# Substitutions in a minibinder for a Polyangiaceae DUF1795 protein

The starting design is a 68-residue helical minibinder against a DUF1795 domain-containing protein from Polyangiaceae.

Target: MPFYHTQEAGFDIPAGWTDGSVNMLEYRRPEGLMRLVLARTPEGGKALSALVEARLVEQRRQLPFYELTRRAEALTAGVPSIETVATFREGDQVSYQRSLCLVFKPSFLVLAVHGPVALQADLDAMFEQAVTTLRPRPRGN

Starting design: SNDSAFYLSIVVDLQRRLNYDEERLRELQARRAAGEDVGEVERQIRQVRAQMANVRRQIAEYRRKAAQ

Co-folded model of the target and the binder:
């Protein structure tokens, strides 16, 4: 019986269930909300670059005034990763998003920070702390 | 509010999951039609449909938040 846990509690779940959660941590600043988000999708046998390019196409299509300002390849926790940085506009406010995309089989993971562009330095610091401490969870917890 | 685009960015990521589930469902339905391991395939179909229903509820919720 697999064990599932959150920050608050843990419990047994039937085998074969898939975690469909989007995790979202928030921190309130005078300038607005800082958010750290983890999204997950099965990688489905697709290459990391193909998964990322498909995501960027959809972001450009759906997000207002989307502008991709950086796309870079790296290693994170010993595996290939792709970092993207983008801005998009909502009314008078420009939002900053920095994302790390990688595959921890069988999942495609996106770890992103999001917030007002005025908080970019703090968002970068949070992103870098999360990325440098990122570790895959051992199989069989 | 200023959160509308943020919620839409979440919808983008959830739509990718839904698209994957739709592809998986089509694959499972083809396997069932071909007679492969029907009992297990039917179990997996039920799981995928439940996952899709949950993802659709999440998408709808974030779209409502984006519209506020």
């Amino acid at each position: 019986m697999p064990f599932y846990h959150t920050q608050e509690a843990g419990f047994d779940i039937p085998a074969g269930w898939t975690d469909g959660s989007v995790n979202m941590l928030e921190y309130r600043r005078p300038e607005g909300l800082m958010r750290l988000v983890l999204a997950r999708t099965p990688e489905g046998g697709k290459a990391l670059s193909a998964l990322v390019e498909a995501r960027l196409v959809e972001q450009r299509r759906q997000l207002p005034f989307y502008e991709l300002t950086r796309r870079a390849e790296a290693l994170t926790a010993g595996v290939p990763s792709i970092e993207t940085v983008a801005t998009f506009r909502e009314g008078d406010q420009v939002s900053y998003q920095r994302s790390l995309c990688l595959v921890f089989k069988p999942s495609f993971l996106v770890l992103a920070v999001h917030g007002p562009v005025a908080l970019q330095a703090d968002l970068d610091a949070m992103f870098e702390q999360a990325v440098t401490t990122l570790r895959p969870r051992p199989r069989g917890n | 509010s200023n959160d509308s685009a943020f919620y839409l960015s979440i919808v983008v990521d959830l739509q990718r999951r839904l698209n994957y589930d739709e592809e998986r469902l089509r694959e499972l339905q083809a396997r069932r039609a071909a007679g492969e391991d029907v009992g297990e395939v039917e179990r997996q179909i039920r799981q995928v449909r439940a996952q899709m229903a949950n993802v659709r509820r999440q998408i709808a919720e974030y779209r409502r938040k984006a519209a506020q």

All structures and binding effects here are computed, not measured. The binder's first helix lies across the target's strands, beside a target helix, while its second helix makes sparser contacts. This design is the initial lead, and each candidate is built on the current lead.

## S9Q/Q47S

Binder S9, in helix 1, rests against target L63, and Q47, in helix 2, only grazes target G16. Put simply, S9Q/Q47S is predicted to make the binder stick less tightly. No reliable pose emerges, so the cause is uncertain, though glutamine may be too long for position 9.

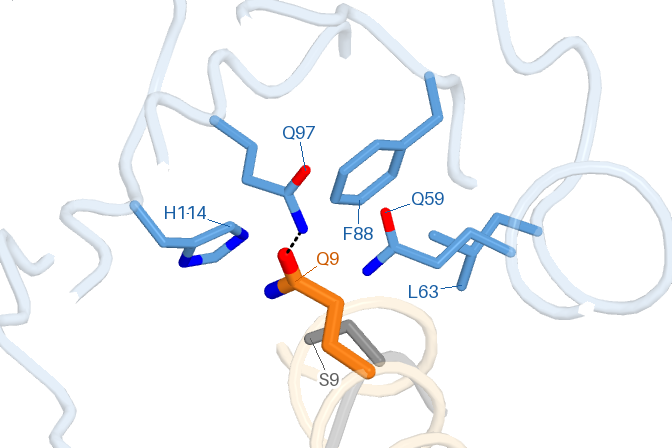
S9Q near target Q59, L63 and F88, with the old side chain gray, the new one orange and target residues blue. The close-ups each come from a single predicted structure, whose polar contacts are dashed; some don't hold up in repeat predictions, and the text doesn't count them.

## Q15K/E23L

In helix 1, Q15 hydrogen-bonds to target Q62 and E23 forms a salt bridge with target K46. The predicted outcome is a destabilized complex. The binder's placement is uncertain, but leucine cannot pair with a lysine's charge, which may contribute.

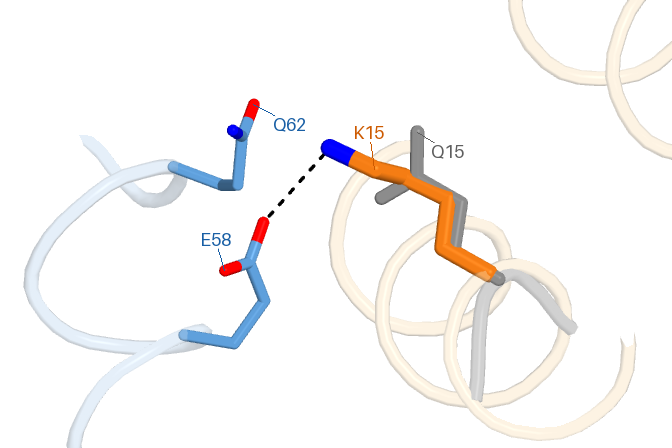
Q15K with target E58 and Q62.

## D13A/R17H

Midway along helix 1, D13 touches target A39 and pairs with target R55, while R17 lies against target T41. With D13A/R17H present, the binder's hold is expected to loosen. The model settles on no clear arrangement; removing the charge that faces R55 is one plausible cost.

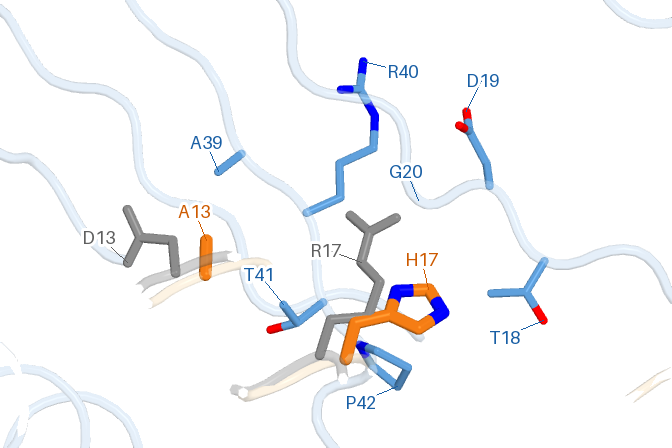
D13A/R17H near target A39, T41 and P42.

## N2H/Q58Y

N2, at the start of helix 1, hydrogen-bonds to target Q93, and Q58, in helix 2, to the backbone of target G20. The computed verdict on N2H/Q58Y is detrimental. Both amides give way to rings, but without a trustworthy pose neither can be blamed.

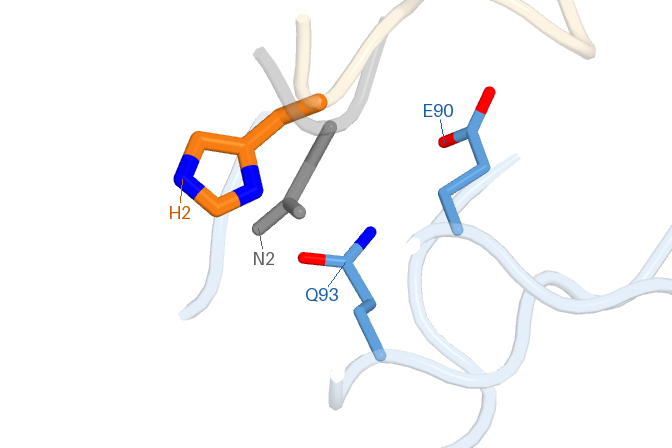
N2H with target E90 and Q93.

## F6M/L14F

Binder F6 sits on a strand surface formed by target M24, R35, V37 and H114, and L14 touches target V22. The predicted effect of F6M/L14F is unfavorable. The pose is unresolved, though flexible methionine may cover that surface less well than a flat ring.

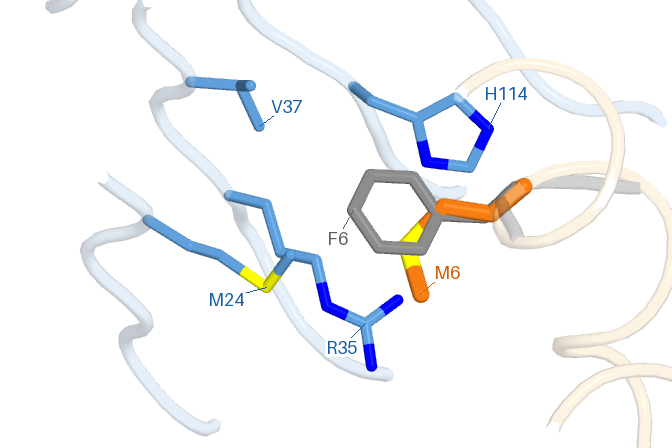
F6M laid onto the earlier design's pose, with target M24, R35, V37 and H114.

## R16Y/R17G

Binder R16 lies against target T41, L51 and F108, and R17 against T41. Relative to the current lead, R16Y/R17G leaves the predicted association about the same, and it is not kept.

Y16 retains arginine's partners and adds target A54, while G17 hardly reaches T41. Binder N19 gains a hydrogen bond to target E58, but Q15 loses its bond to target Q62. Gains and losses may cancel.

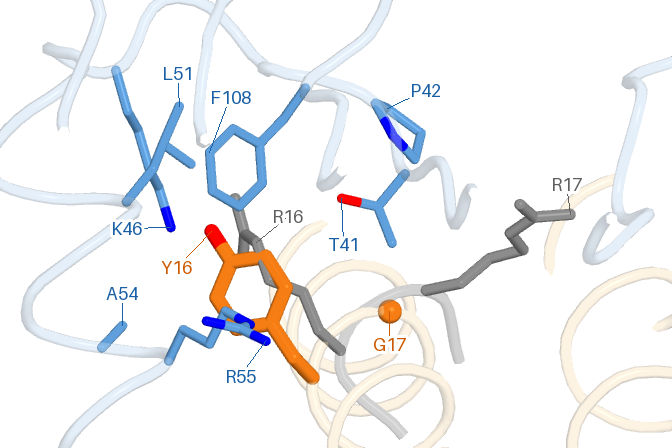
R16Y/R17G near target T41, L51, A54 and F108.

## D3E/F6Y

Binder D3 forms a salt bridge with target R35, which F6 also touches. Simply put, the model expects D3E/F6Y to bind less tightly, and finds no dependable pose. Adding just a methylene and a hydroxyl may be enough to crowd this site.

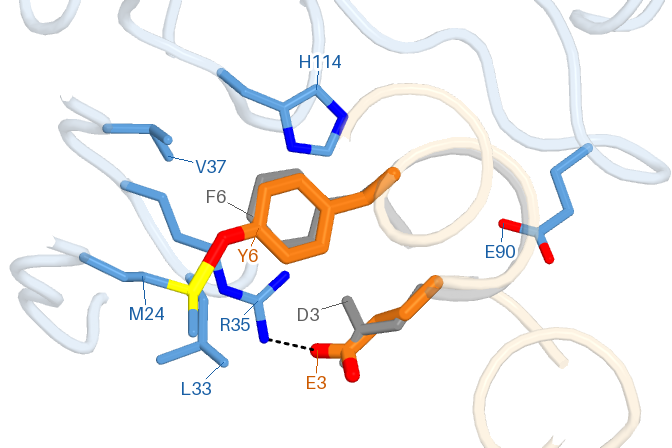
D3E/F6Y near target M24, R35, V37 and H114.

## S4N/R16Q

Binder S4 touches target E90, and R16 contacts target T41, L51 and F108. The computed outcome is a greatly stabilized complex, and this candidate becomes the current lead.

N4 still touches E90. Q16 hydrogen-bonds to the backbone of target L51 and lies against target R55 and F108. Binder R63 now bonds to target Q62, while Q15 shifts to target E58. A neutral amide may suit the neighborhood of R55 better than another positive charge, although S4N could share the credit.

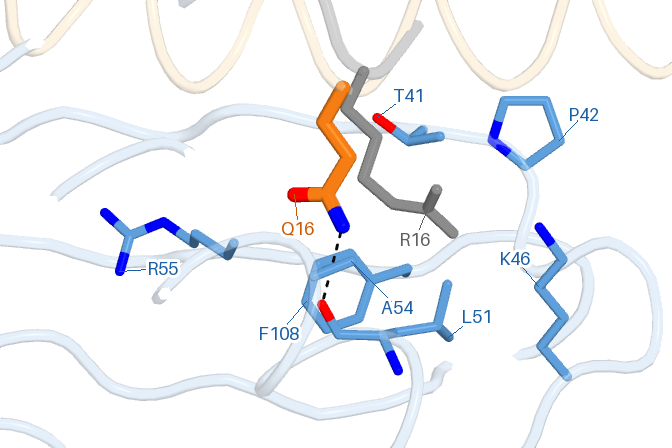
R16Q near target L51, R55 and F108.

## F6H/E23D

Binder F6 covers the patch around target V37, and E23 pairs with target K46. Given F6H/E23D, the predicted hold loosens sharply.

D23 keeps the salt bridge. H6 touches target M24 and hydrogen-bonds to R35 but leaves V37 and H114, and binder I10 also loses V37. The smaller, more polar ring probably leaves this patch poorly covered.

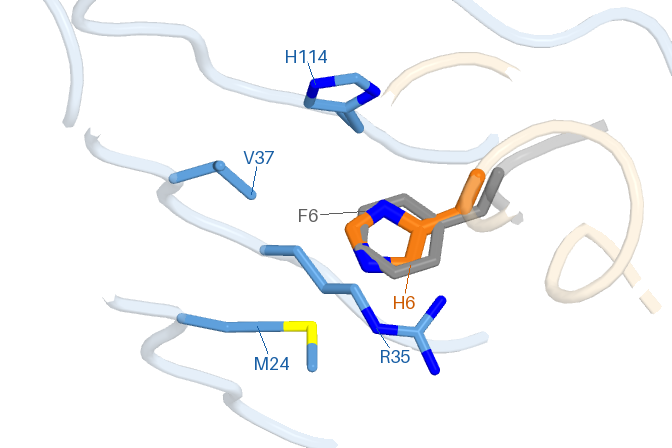
F6H with target M24, R35, V37 and H114.

## Q16N/Y20F

Binder Q16 bonds to the target L51 backbone, and Y20 rests on target T41 and P42. The predicted verdict on Q16N/Y20F is detrimental.

N16 retains only target R55, apparently too short to reach L51 or F108. F20 keeps T41 but trades P42 for target K46 and L51, so either substitution could contribute.

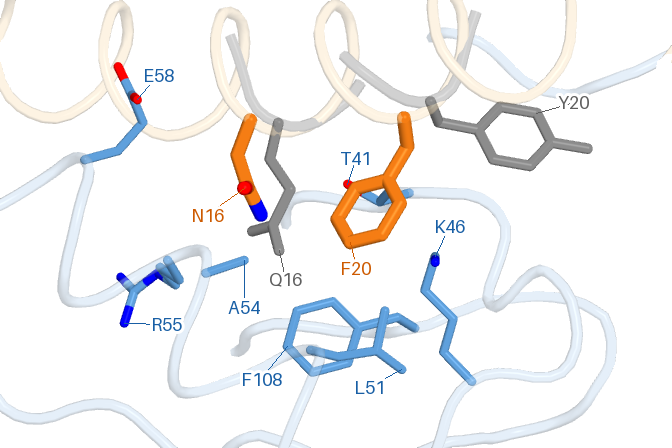
Q16N/Y20F near target T41, K46, L51, R55 and F108.

## D3S/D13Y

Binder D3 and D13 form salt bridges with target R35 and R55, respectively. The modelled effect of D3S/D13Y on binding is unfavorable.

S3 hydrogen-bonds to R35, and Y13 spreads over target V37, A39, R55 and V110. Both salt bridges are gone, however, and binder Q16 loses its backbone bond. Extra packing seems not to repay those losses.

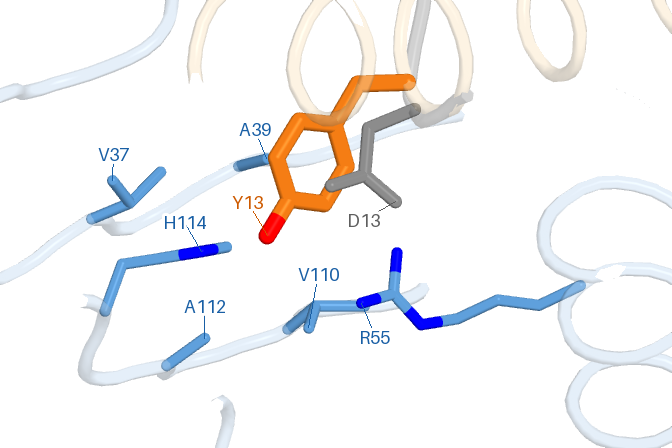
D13Y near target V37, A39, R55 and V110.

## E23I/R63I

Binder E23 pairs with target K46, and binder R63, in helix 2, hydrogen-bonds to target Q62. Relative to the current lead, E23I/R63I greatly weakens the predicted association.

I23 only brushes K46, and I63 finds no lasting partner. Isoleucine's side chain can make neither polar interaction, which likely explains the drop.

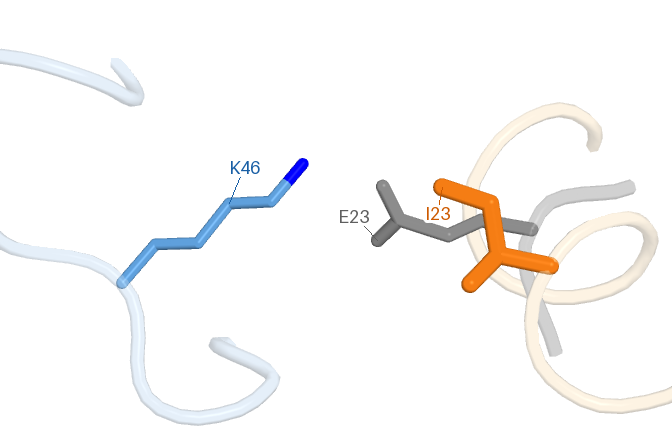
E23I with target K46.

## A5L/E23D

In the current lead, A5 touches only target F88, and E23 pairs with target K46. Put simply, A5L/E23D is predicted to make the binder stick more tightly, and it becomes the current lead.

L5 reaches target P64, F88, R89, E90 and S95. Binder N2 gains hydrogen bonds to target S95 and the V94 backbone, plus contact with P116. Since D23 simply preserves the salt bridge, leucine filling spare room is the likelier cause, though it is not tested alone.

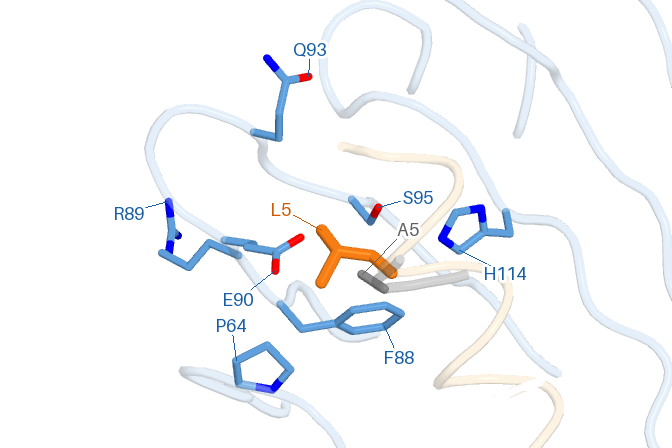
A5L near target P64, F88, R89, E90 and S95.

## L5A/F6I

Binder L5 occupies the site around target F88, and F6 the patch around target V37. The predicted outcome of L5A/F6I is a less stable complex.

A5 retains only F88. I6 keeps phenylalanine's partners, but binder D3 swaps target R35 for R28, and N2 loses target P116. Emptying the leucine site probably hurts, and the branched I6 may also disturb its neighbors.

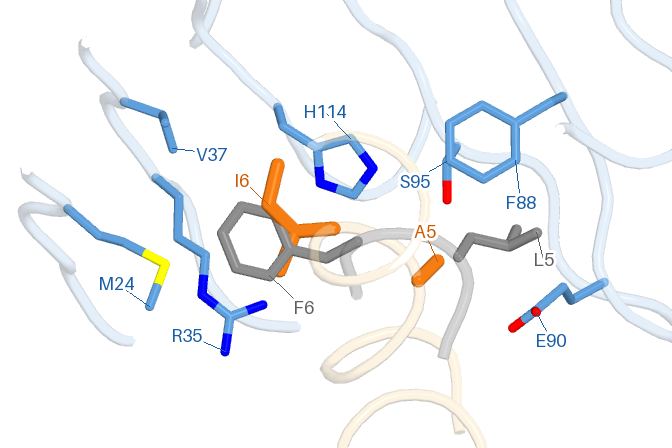
L5A/F6I near target M24, R35, V37 and F88.

## L5F/F6Y

Binder L5 and F6 sit side by side, against target F88 and V37 respectively. With L5F/F6Y present, the hold is expected to loosen drastically. No credible pose remains to inspect, but enlarging both residues may keep the helix from seating.

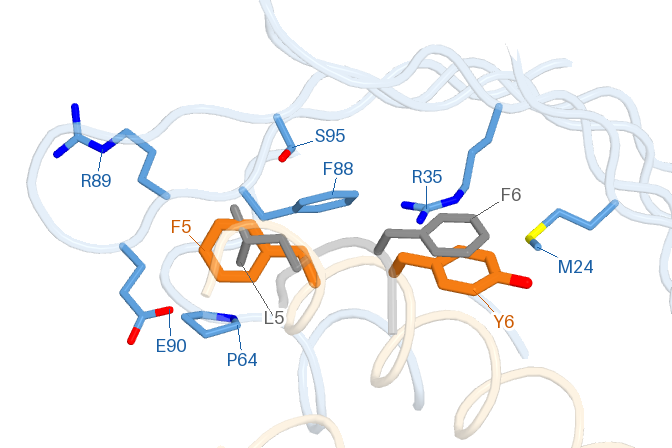
L5F/F6Y near target M24, R35, P64 and F88.

## N2I/L5V

Binder N2 hydrogen-bonds to target S95 and the V94 backbone, while L5 spans target P64, F88, R89, E90 and S95. The computed verdict on N2I/L5V is detrimental.

I2 touches target Q93, S95 and P116 and bonds to Q93 through its own backbone, but loses asparagine's hydrogen bonds. V5 reaches only P64 and F88. Lost bonding and shorter reach may both matter.

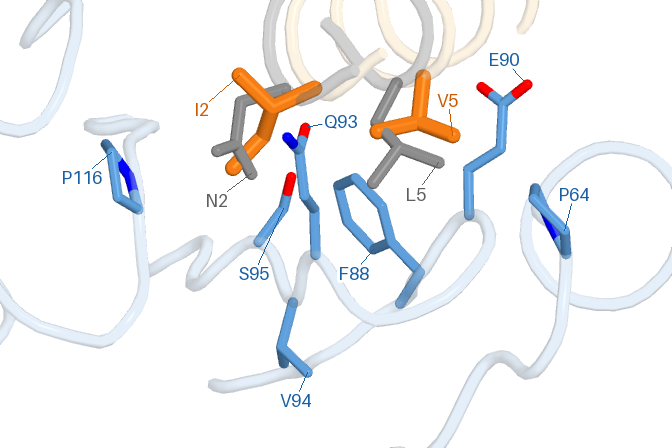
N2I/L5V near target P64, F88, Q93, S95 and P116.

## The final design

The best design carries S4N/A5L/R16Q/E23D. It is predicted to bind far better than the start, with a confidently modelled interface.

Final design: SNDNLFYLSIVVDLQQRLNYDEDRLRELQARRAAGEDVGEVERQIRQVRAQMANVRRQIAEYRRKAAQ

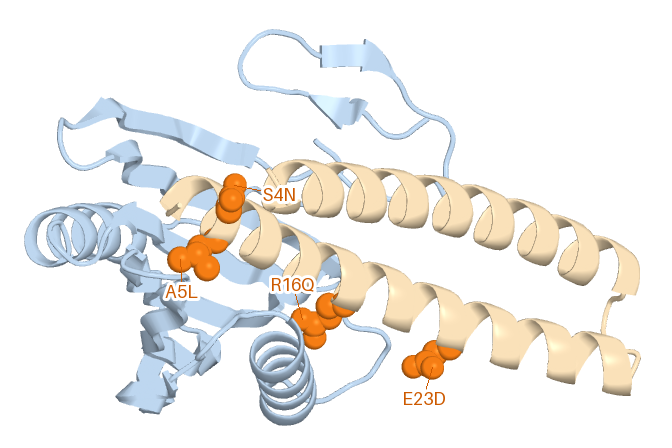
The final complex, with the target pale blue, the binder pale orange and side chains that differ from the start as orange spheres.

## What this target wants

Helix 1 carries most of the interface. Because substitutions come in pairs, preferences at single positions are inferences.

The predictions favor leucine at binder position 5, against target P64 and F88, and phenylalanine at 6, over target M24, R35, V37 and H114. They favor asparagine at 2 for hydrogen bonds near target S95, and glutamine at 16, long enough to reach the target L51 backbone. Acidic side chains suit positions 3, 13 and 23, facing target R35, R55 and K46; aspartate serves at each, and glutamate also fits at 23. In helix 2, arginine at 63 offers a hydrogen bond to target Q62.

The predictions disfavor smaller or aromatic replacements for binder L5, every replacement tried for F6, shortening Q16, and trading salt bridges for hydrophobic side chains.